The surface that this binder covers on DNA polymerase beta from Sphingomonas is mostly one face of a helix, where hydrophobic side chains lie among polar and charged ones. The binder is a helical miniprotein of 65 residues.

Target sequence: MAGAMRASASPPRPLEFLRAHGYFSPMTREEVLRRLKSFERPLRLEGIRALYLFGSVARGEAGPDSDVDLLFDLGDAPHFSLLDQADIQVRLSDALGLNVDFVPRSALRPRVRERVEPEMVRVF

Starting binder: EFYDKAFYNILVKVIKEFKKLPLSRDKLRKELKKIAEEFLKAYKNGGEVTEELFEKAKKRLKELQ

Predicted starting complex, target first:
């Protein structure tokens, strides 16, 4: 004689399930790189020749409050100003939903550059 | 260095506030250029020009609404 199993209300879904289905979609290194790559064309038109990711996101160590640390190289852009740099930084931050630090690679002090360049990842 | 960083940080803050307004990108850029010129002028005259100028910039932009 087999006992009947009653249908019961579904239990609440665990956070891991919600995250796997995109409800909590933290920015991984790969997602950040993909999003940044989509800016290649407009940034090149504005005078950016190269873009690099470094810091905790590049190392795969980012937490929920981590900044996205970016370096850039200018091409032939004689009119590029600090206002242009600040505008791009804000636009990237808005697009990623994260704080972005966007500085020229040439502005790095030598000791900082020595630490950063081995770990940085080229976006374009 | 100190000059560039403090000035840059103010520009970033001003841009973030101005994007909350219904301004075209061209108008935003023109108004930001005027504000940047005022900040630079005040800064060269030895002024301590960070938060007070930021609040002044916010006030000017609210008047454009």
């Amino acid at each position: 004689m087999a006992g009947a199993m009653r249908a019961s209300a579904s239990p609440p879904r665990p956070l891991e399930f919600l995250r796997a289905h995109g409800y909590f979609s933290p920015m991984t290194r790969e997602e950040v790189l993909r999003r940044l790559k989509s800016f290649e064309r407009p940034l090149r038109l504005e005078g950016i020749r190269a873009l690099y990711l470094f810091g905790s996101v590049a190392r795969g160590e980012a937490g929920p409050d981590s900044d996205v640390d970016l370096l850039f190289d200018l091409g032939d852009a004689p009119h590029f100003s600090l206002l242009d740099q600040a505008d791009i930084q804000v636009r990237l931050s808005d697009a990623l939903g994260l704080n972005v630090d966007f500085v020229p690679r040439s502005a790095l002090r030598p000791r900082v550059r020595e630490r950063v360049e081995p770990e940085m990842v080229r976006v374009f | 260095e100190f000059y560039d960083k403090a000035f840059y940080n103010i520009l970033v803050k001003v841009i973030k506030e101005f994007k909350k307004l219904p301004l075209s990108r061209d108008k935003l850029r023109k108004e930001l250029k005027k504000i940047a010129e005022e900040f630079l002028k005040a800064y060269k005259n030895g002024g301590e020009v960070t938060e007070e100028l930021f609040e002044k910039a916010k006030k000017r932009l609210k008047e454009l609404q």

Every structure and every verdict on binding here comes from computation, with no experiment behind it. Each mutant is built from, and compared with, the best design so far, called the reference. Residues numbered above 80 belong to the target, and all others to the binder.

We begin with Asp4Tyr + Tyr8Phe + Leu11Val. Asp4 has no steady contact. In the binder's first helix, Tyr8 lies against Gln85, Ala86 and Gln89, hydrogen bonding to the last, and Leu11 touches Leu82. This mutant's predicted binding is weaker than that of the reference. Tyr4 reaches Leu82, Phe8 keeps the packing but loses the hydrogen bond, and Val11 shifts to Leu83 and Ala86. Either the lost bond or the shift could be responsible.

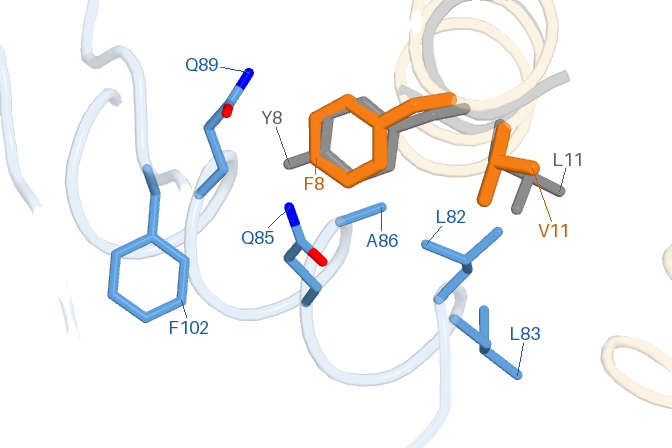
Tyr8Phe + Leu11Val near Leu82, Ala86 and Gln89, with old side chains gray, new ones orange and target residues blue. Only one of the repeated predictions is pictured each time, with dashes for its possible hydrogen bonds; only those that persist from model to model count as bonds in the text.

Tyr8Gln + Leu11Trp + Lys33Gln changes the same two helix positions, along with a lysine that grazes Leu83. The computed effect on binding is strongly unfavorable. No reliable pose emerges, so we can only suspect that tryptophan crowds Leu82 or that glutamine is too polar for its site.

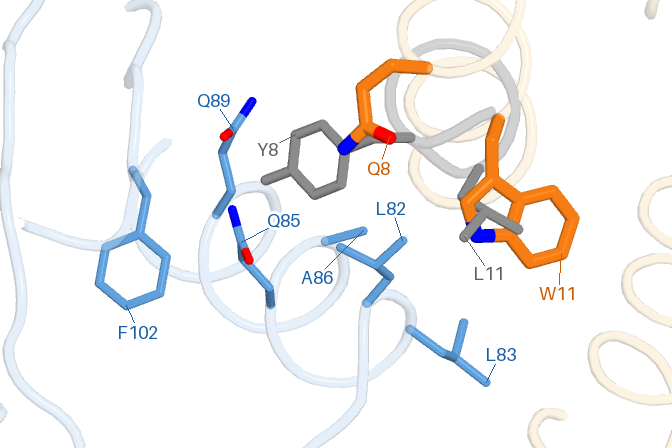
Tyr8Gln + Leu11Trp overlaid on the reference pose, near Leu82, Ala86 and Gln89.

Tyr8Gly + Lys19Glu + Arg25Met removes the tyrosine ring, a lysine that touches Val90 and pairs with Asp94, and an arginine near the like-charged Arg91. The binder is expected to grip far more loosely, and its placement is uncertain. Glycine tends to destabilize helices, and Glu19 may repel Asp94.

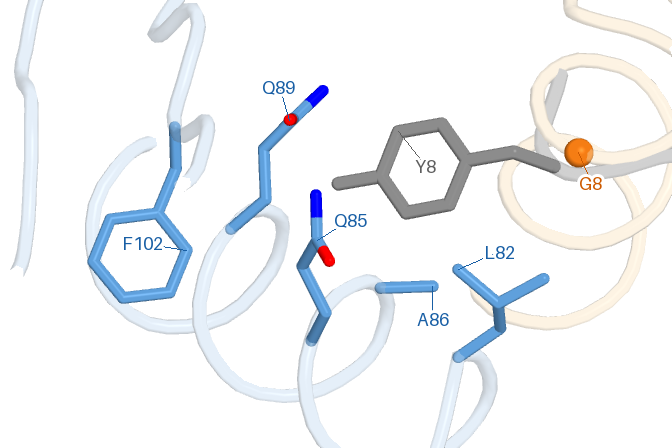
Tyr8Gly overlaid on the reference pose, near Gln85, Ala86 and Gln89.

In Ile15Leu + Lys16Phe + Lys33Glu, the original isoleucine sits among Leu83, Ala86, Asp87 and Val90, while Lys16 touches Val90 and Lys33 skims Leu83. Modelled binding is weaker. Without a trustworthy pose, contacts cannot tell us why.

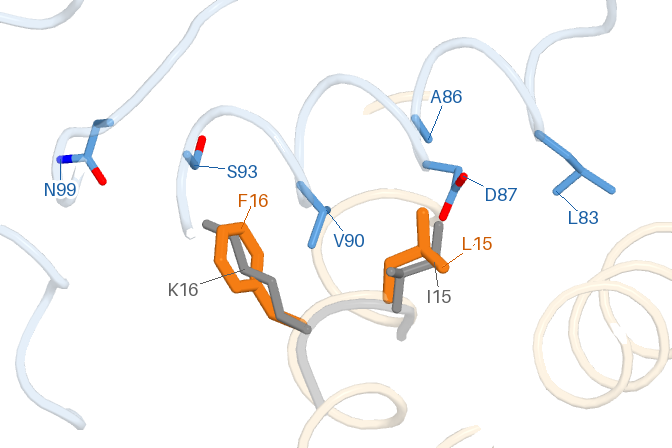
Ile15Leu + Lys16Phe near Leu83, Ala86, Asp87 and Val90.

Tyr8Val alone gives up the ring that spans Gln85, Ala86 and Gln89, and its hydrogen bond. The predicted effect is favorable, and this mutant becomes the reference. Val8 touches Ala86, while the binder's Tyr3 now settles against Gln85, Pro104 and Ala107. A small hydrophobic side chain probably makes room for Tyr3 while still covering Ala86. Notice that a mutation can create contacts elsewhere.

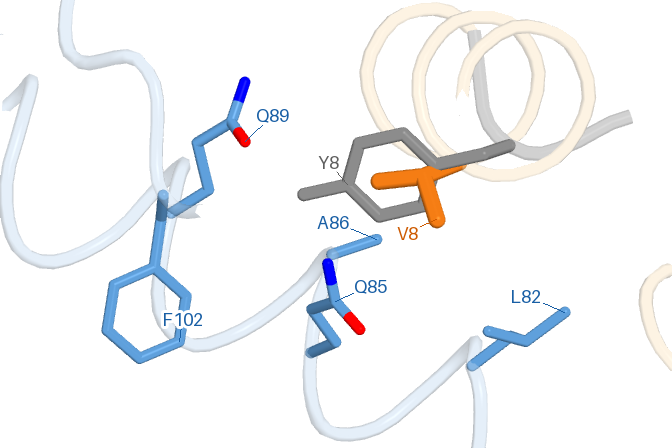
Tyr8Val near Gln85, Ala86 and Gln89.

Leu28Gln changes a residue of the second helix that has no steady contact with the target. The binder is expected to hold about as tightly as the reference, which stays in place. Gln28 makes no lasting contact either, which likely explains the indifference.

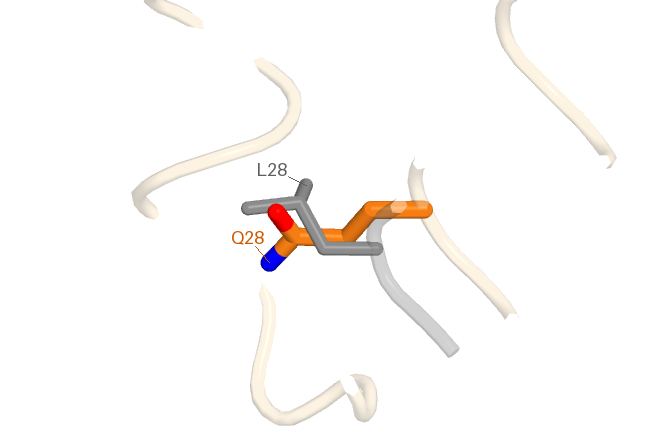
Leu28Gln, with no target residue close enough to be drawn.

Val12Ile + Leu28Gln + Ala36Glu repeats that mutation with two others. In the reference, Val12 touches Ala86, Gln89 and Val90, and Ala36 touches Leu83. Predicted binding is stronger, so all three are carried forward. Ile12 keeps the same neighbors. Glu36 still touches Leu83 and adds hydrogen bonds to Ser81 and the backbone of Leu82 and Leu83. Phe2 joins in at Leu82, while Leu11 leaves Ala86 and Lys16 leaves Val90. Backbone NH groups at the start of a helix welcome a carboxylate, so Glu36 plausibly caps the target helix, though Ile12 may share the credit.

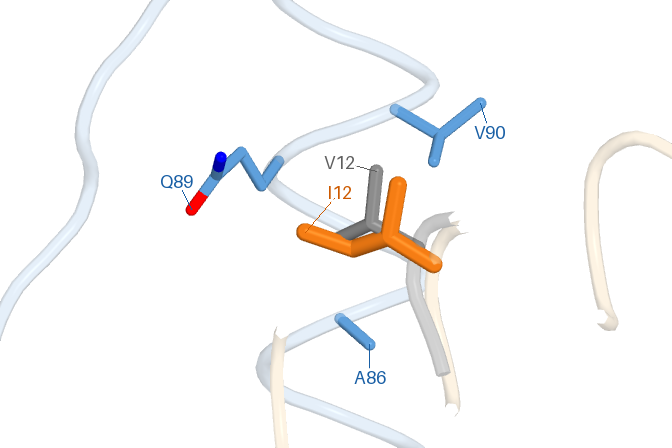
Val12Ile near Ala86, Gln89 and Val90.

Phe2Leu + Ile12Val + Glu36Arg alters the ring on Leu82, the isoleucine beside Val90 and the capping glutamate. The computed verdict is strongly unfavorable. Leu2 only brushes Leu82, and Val12 keeps its partners. Arg36 bonds to Ser81 but not to the backbone, and Arg29 loses its salt bridge with Asp84. Since arginine cannot accept hydrogen bonds through its side chain, the lost cap is a likely cause.

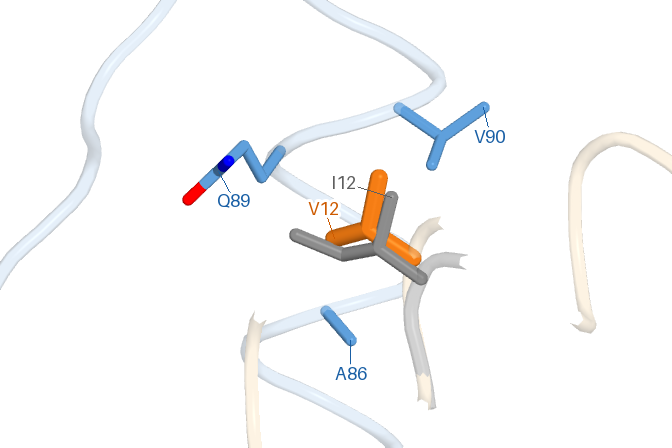
Ile12Val near Ala86, Gln89 and Val90.

Ile15Phe replaces only the residue nestled among Leu83, Ala86, Asp87 and Val90. The modelled grip is far looser, and no dependable pose is found. This site probably demands a particular shape, which a rigid ring does not match.

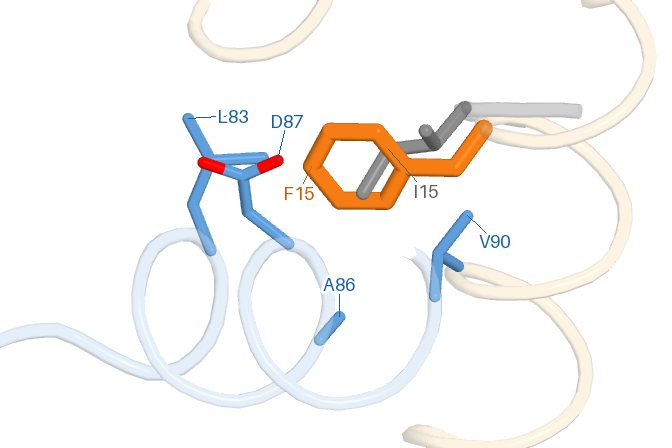
Ile15Phe near Leu83, Ala86, Asp87 and Val90.

Glu36Lys reverses the charge of the residue bonded to Ser81 and the target backbone. Predicted binding is much weaker. Lys36 stays on Leu83 and pairs with Asp87, and Leu40 and Tyr43 reach the target. However, the capping bonds vanish, Leu11 moves from Leu82 to Ala86, Ile15 leaves Leu83, and Arg29 leaves Asp84. This single mutation suggests that the cap holds the binder in register, and that a new salt bridge is no substitute.

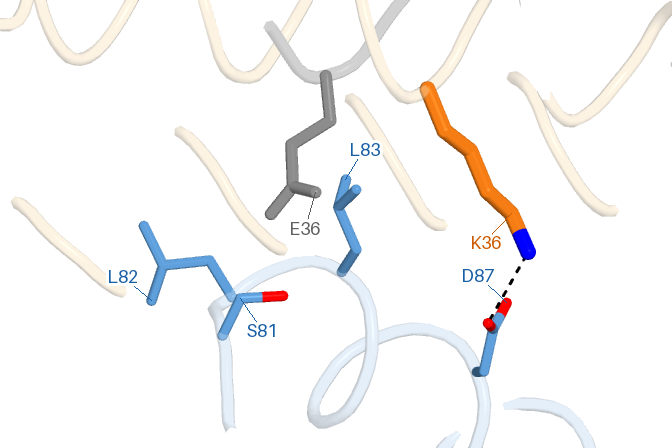
Glu36Lys near Ser81, Leu82, Leu83 and Asp87.

Phe2Trp + Ile15Trp + Glu36Phe puts large rings at the Leu82 contact, the site between Leu83 and Val90, and the cap. The predicted effect is strongly unfavorable. Trp2 hardly reaches Leu82, Trp15 retains only Asp87, and Phe36 lies on Leu82 and Leu83 without hydrogen bonds. Arg25 meets Arg91 and Arg29 pairs with Asp87, but these apparently cannot offset the poorer fit and missing cap.

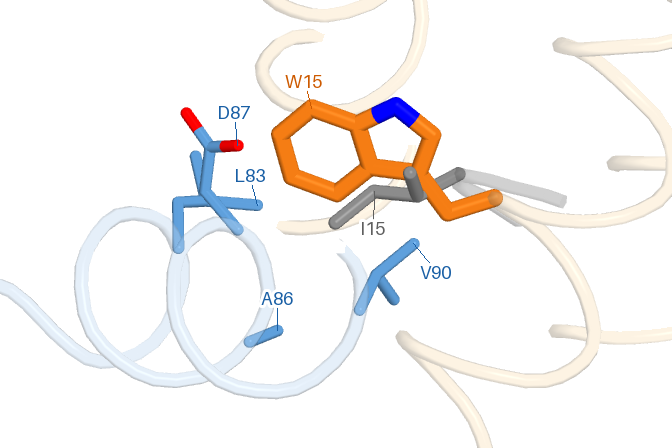
Ile15Trp near Leu83, Ala86, Asp87 and Val90.

Phe2Ser + Phe7Val + Val8Leu changes three residues that touch Leu82, with Val8 also on Ala86. The binder is expected to hold more loosely. Ser2 has no steady contact, Val7 remains on Leu82, and Leu8 lies on Gln85 and Ala86 instead. Thinner coverage of Leu82 is a reasonable explanation.

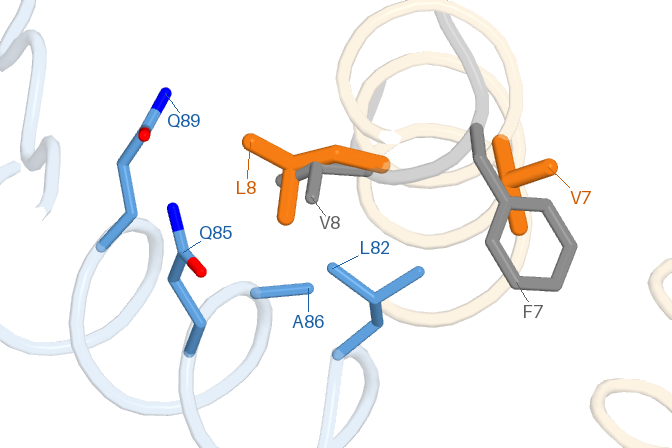
Phe7Val + Val8Leu near Leu82, Gln85 and Ala86.

Phe7Trp + Ile12Ser + Glu36Gln alters a ring on Leu82, the isoleucine over Ala86, Gln89 and Val90, and the cap. Computed binding is far weaker. Trp7 and Gln36 barely reach Leu82 and Leu83, respectively, and Val8 moves from Leu82 to Gln85. Ser12 and Asn9 hydrogen bond to Gln89, and Lys16 returns to Val90, but these gains seem a poor trade for the lost packing and cap.

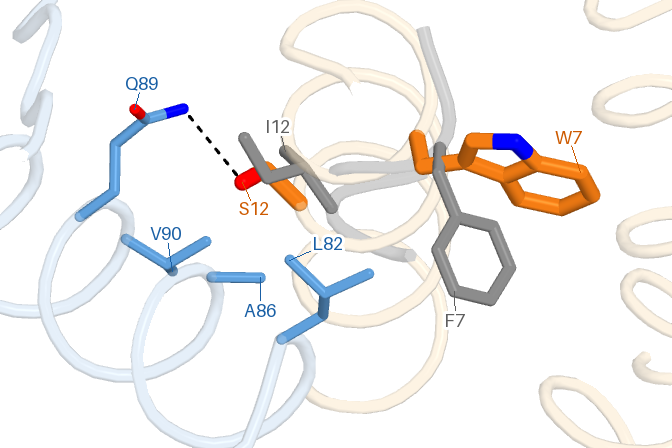
Phe7Trp + Ile12Ser near Leu82, Ala86, Gln89 and Val90.

Ile15Thr + Arg29Ser + Lys33Ile replaces three residues touching Leu83, of which Arg29 also pairs with Asp84. The prediction is strongly unfavorable, with no credible pose. Threonine may be too small and polar for its site, and serine cannot form the salt bridge.

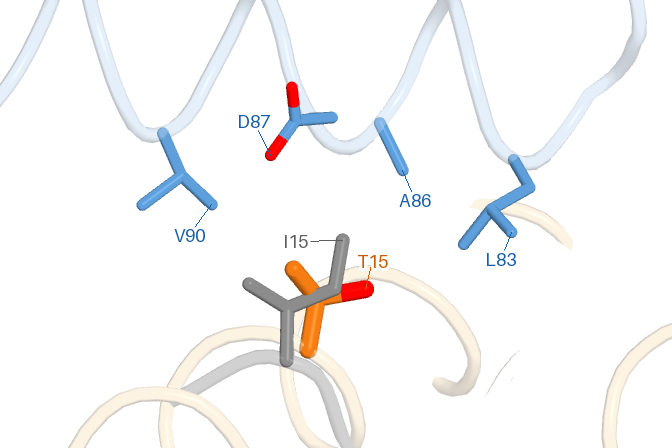
Ile15Thr overlaid on the reference pose, near Leu83, Ala86, Asp87 and Val90.

In Lys16Leu + Arg29Phe + Leu32Trp, the lysine has no steady partner, while Arg29 and Leu32 flank Leu83 and Arg29 pairs with Asp84. The expected grip is much looser, and the binding position is unresolved. Two rings might crowd Leu83 while leaving Asp84 unpaired.

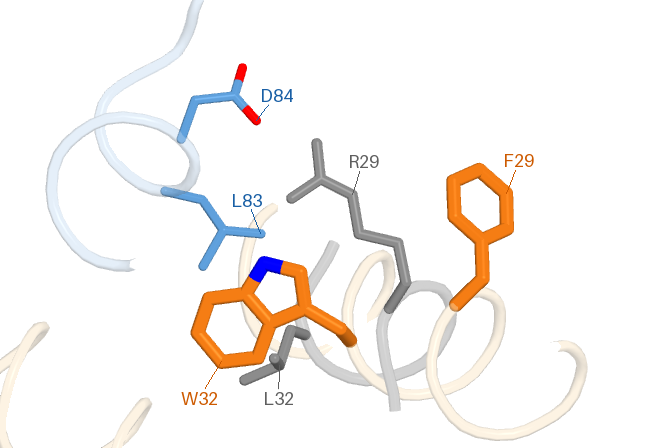
Arg29Phe + Leu32Trp overlaid on the reference pose, near Leu83 and Asp84.

Asp4Glu + Lys16Arg + Lys19Gln changes two residues without steady contacts and Lys19, which pairs with Asp94. Predicted binding is stronger, and this mutant becomes the reference. Glu4 grazes Leu82, Arg16 takes over the salt bridge with Asp94, and Gln19 hydrogen bonds to the same aspartate. Engaging Asp94 from both positions may explain the gain, though no mutation is isolated.

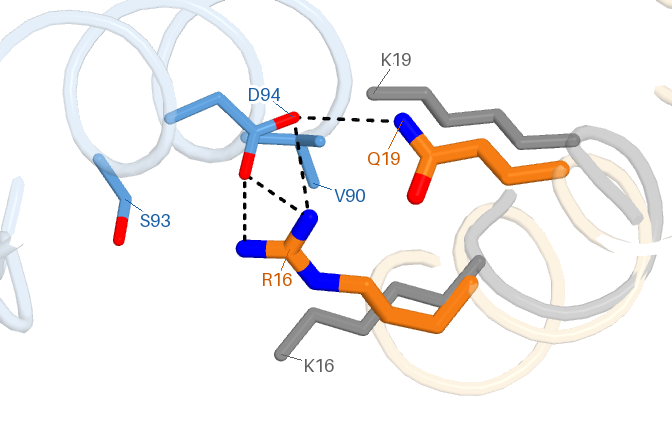
Lys16Arg + Lys19Gln near Val90, Ser93 and Asp94.

This last reference is the best design overall, with a confidently modelled interface and predicted binding far stronger than at the start. It carries Asp4Glu + Tyr8Val + Val12Ile + Lys16Arg + Lys19Gln + Leu28Gln + Ala36Glu.

Final binder: EFYEKAFVNILIKVIREFQKLPLSRDKQRKELKKIEEEFLKAYKNGGEVTEELFEKAKKRLKELQ

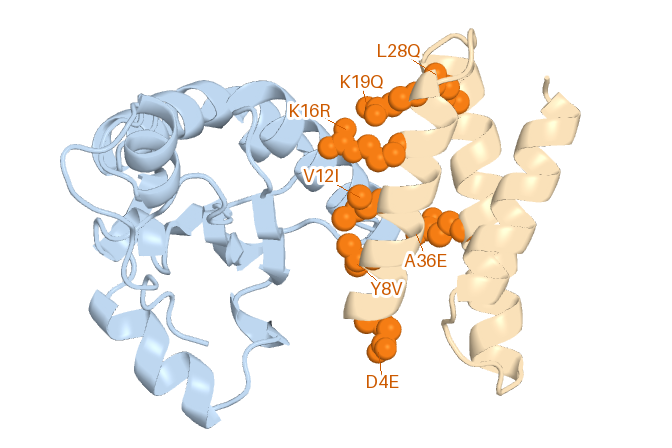
The final complex, with the target pale blue, the binder pale orange and side chains that differ from the start as orange spheres.

The predictions favor a closely fitted hydrophobic cover for the target's Leu82, Leu83, Ala86 and Val90. The binder supplies it with Phe2, Phe7 and Leu11 on Leu82, Leu32 on Leu83, and Ile12 and Ile15 along the helix. A small valine at position 8 appears to let Tyr3 reach Gln85, Val103, Pro104 and Ala107. At the edges, the models favor Glu36 against the start of the target helix, Arg29 at Asp84, and Arg16 with Gln19 at Asp94, while Arg25 pairs with Asp87.

The clearest things to avoid, from single mutations, are an aromatic ring at position 15 and a positive charge at position 36. Combined mutations also caution against stripping the cover from Leu82 or removing Arg29. Throughout, fit and well-placed polar groups count for more in these predictions than added bulk.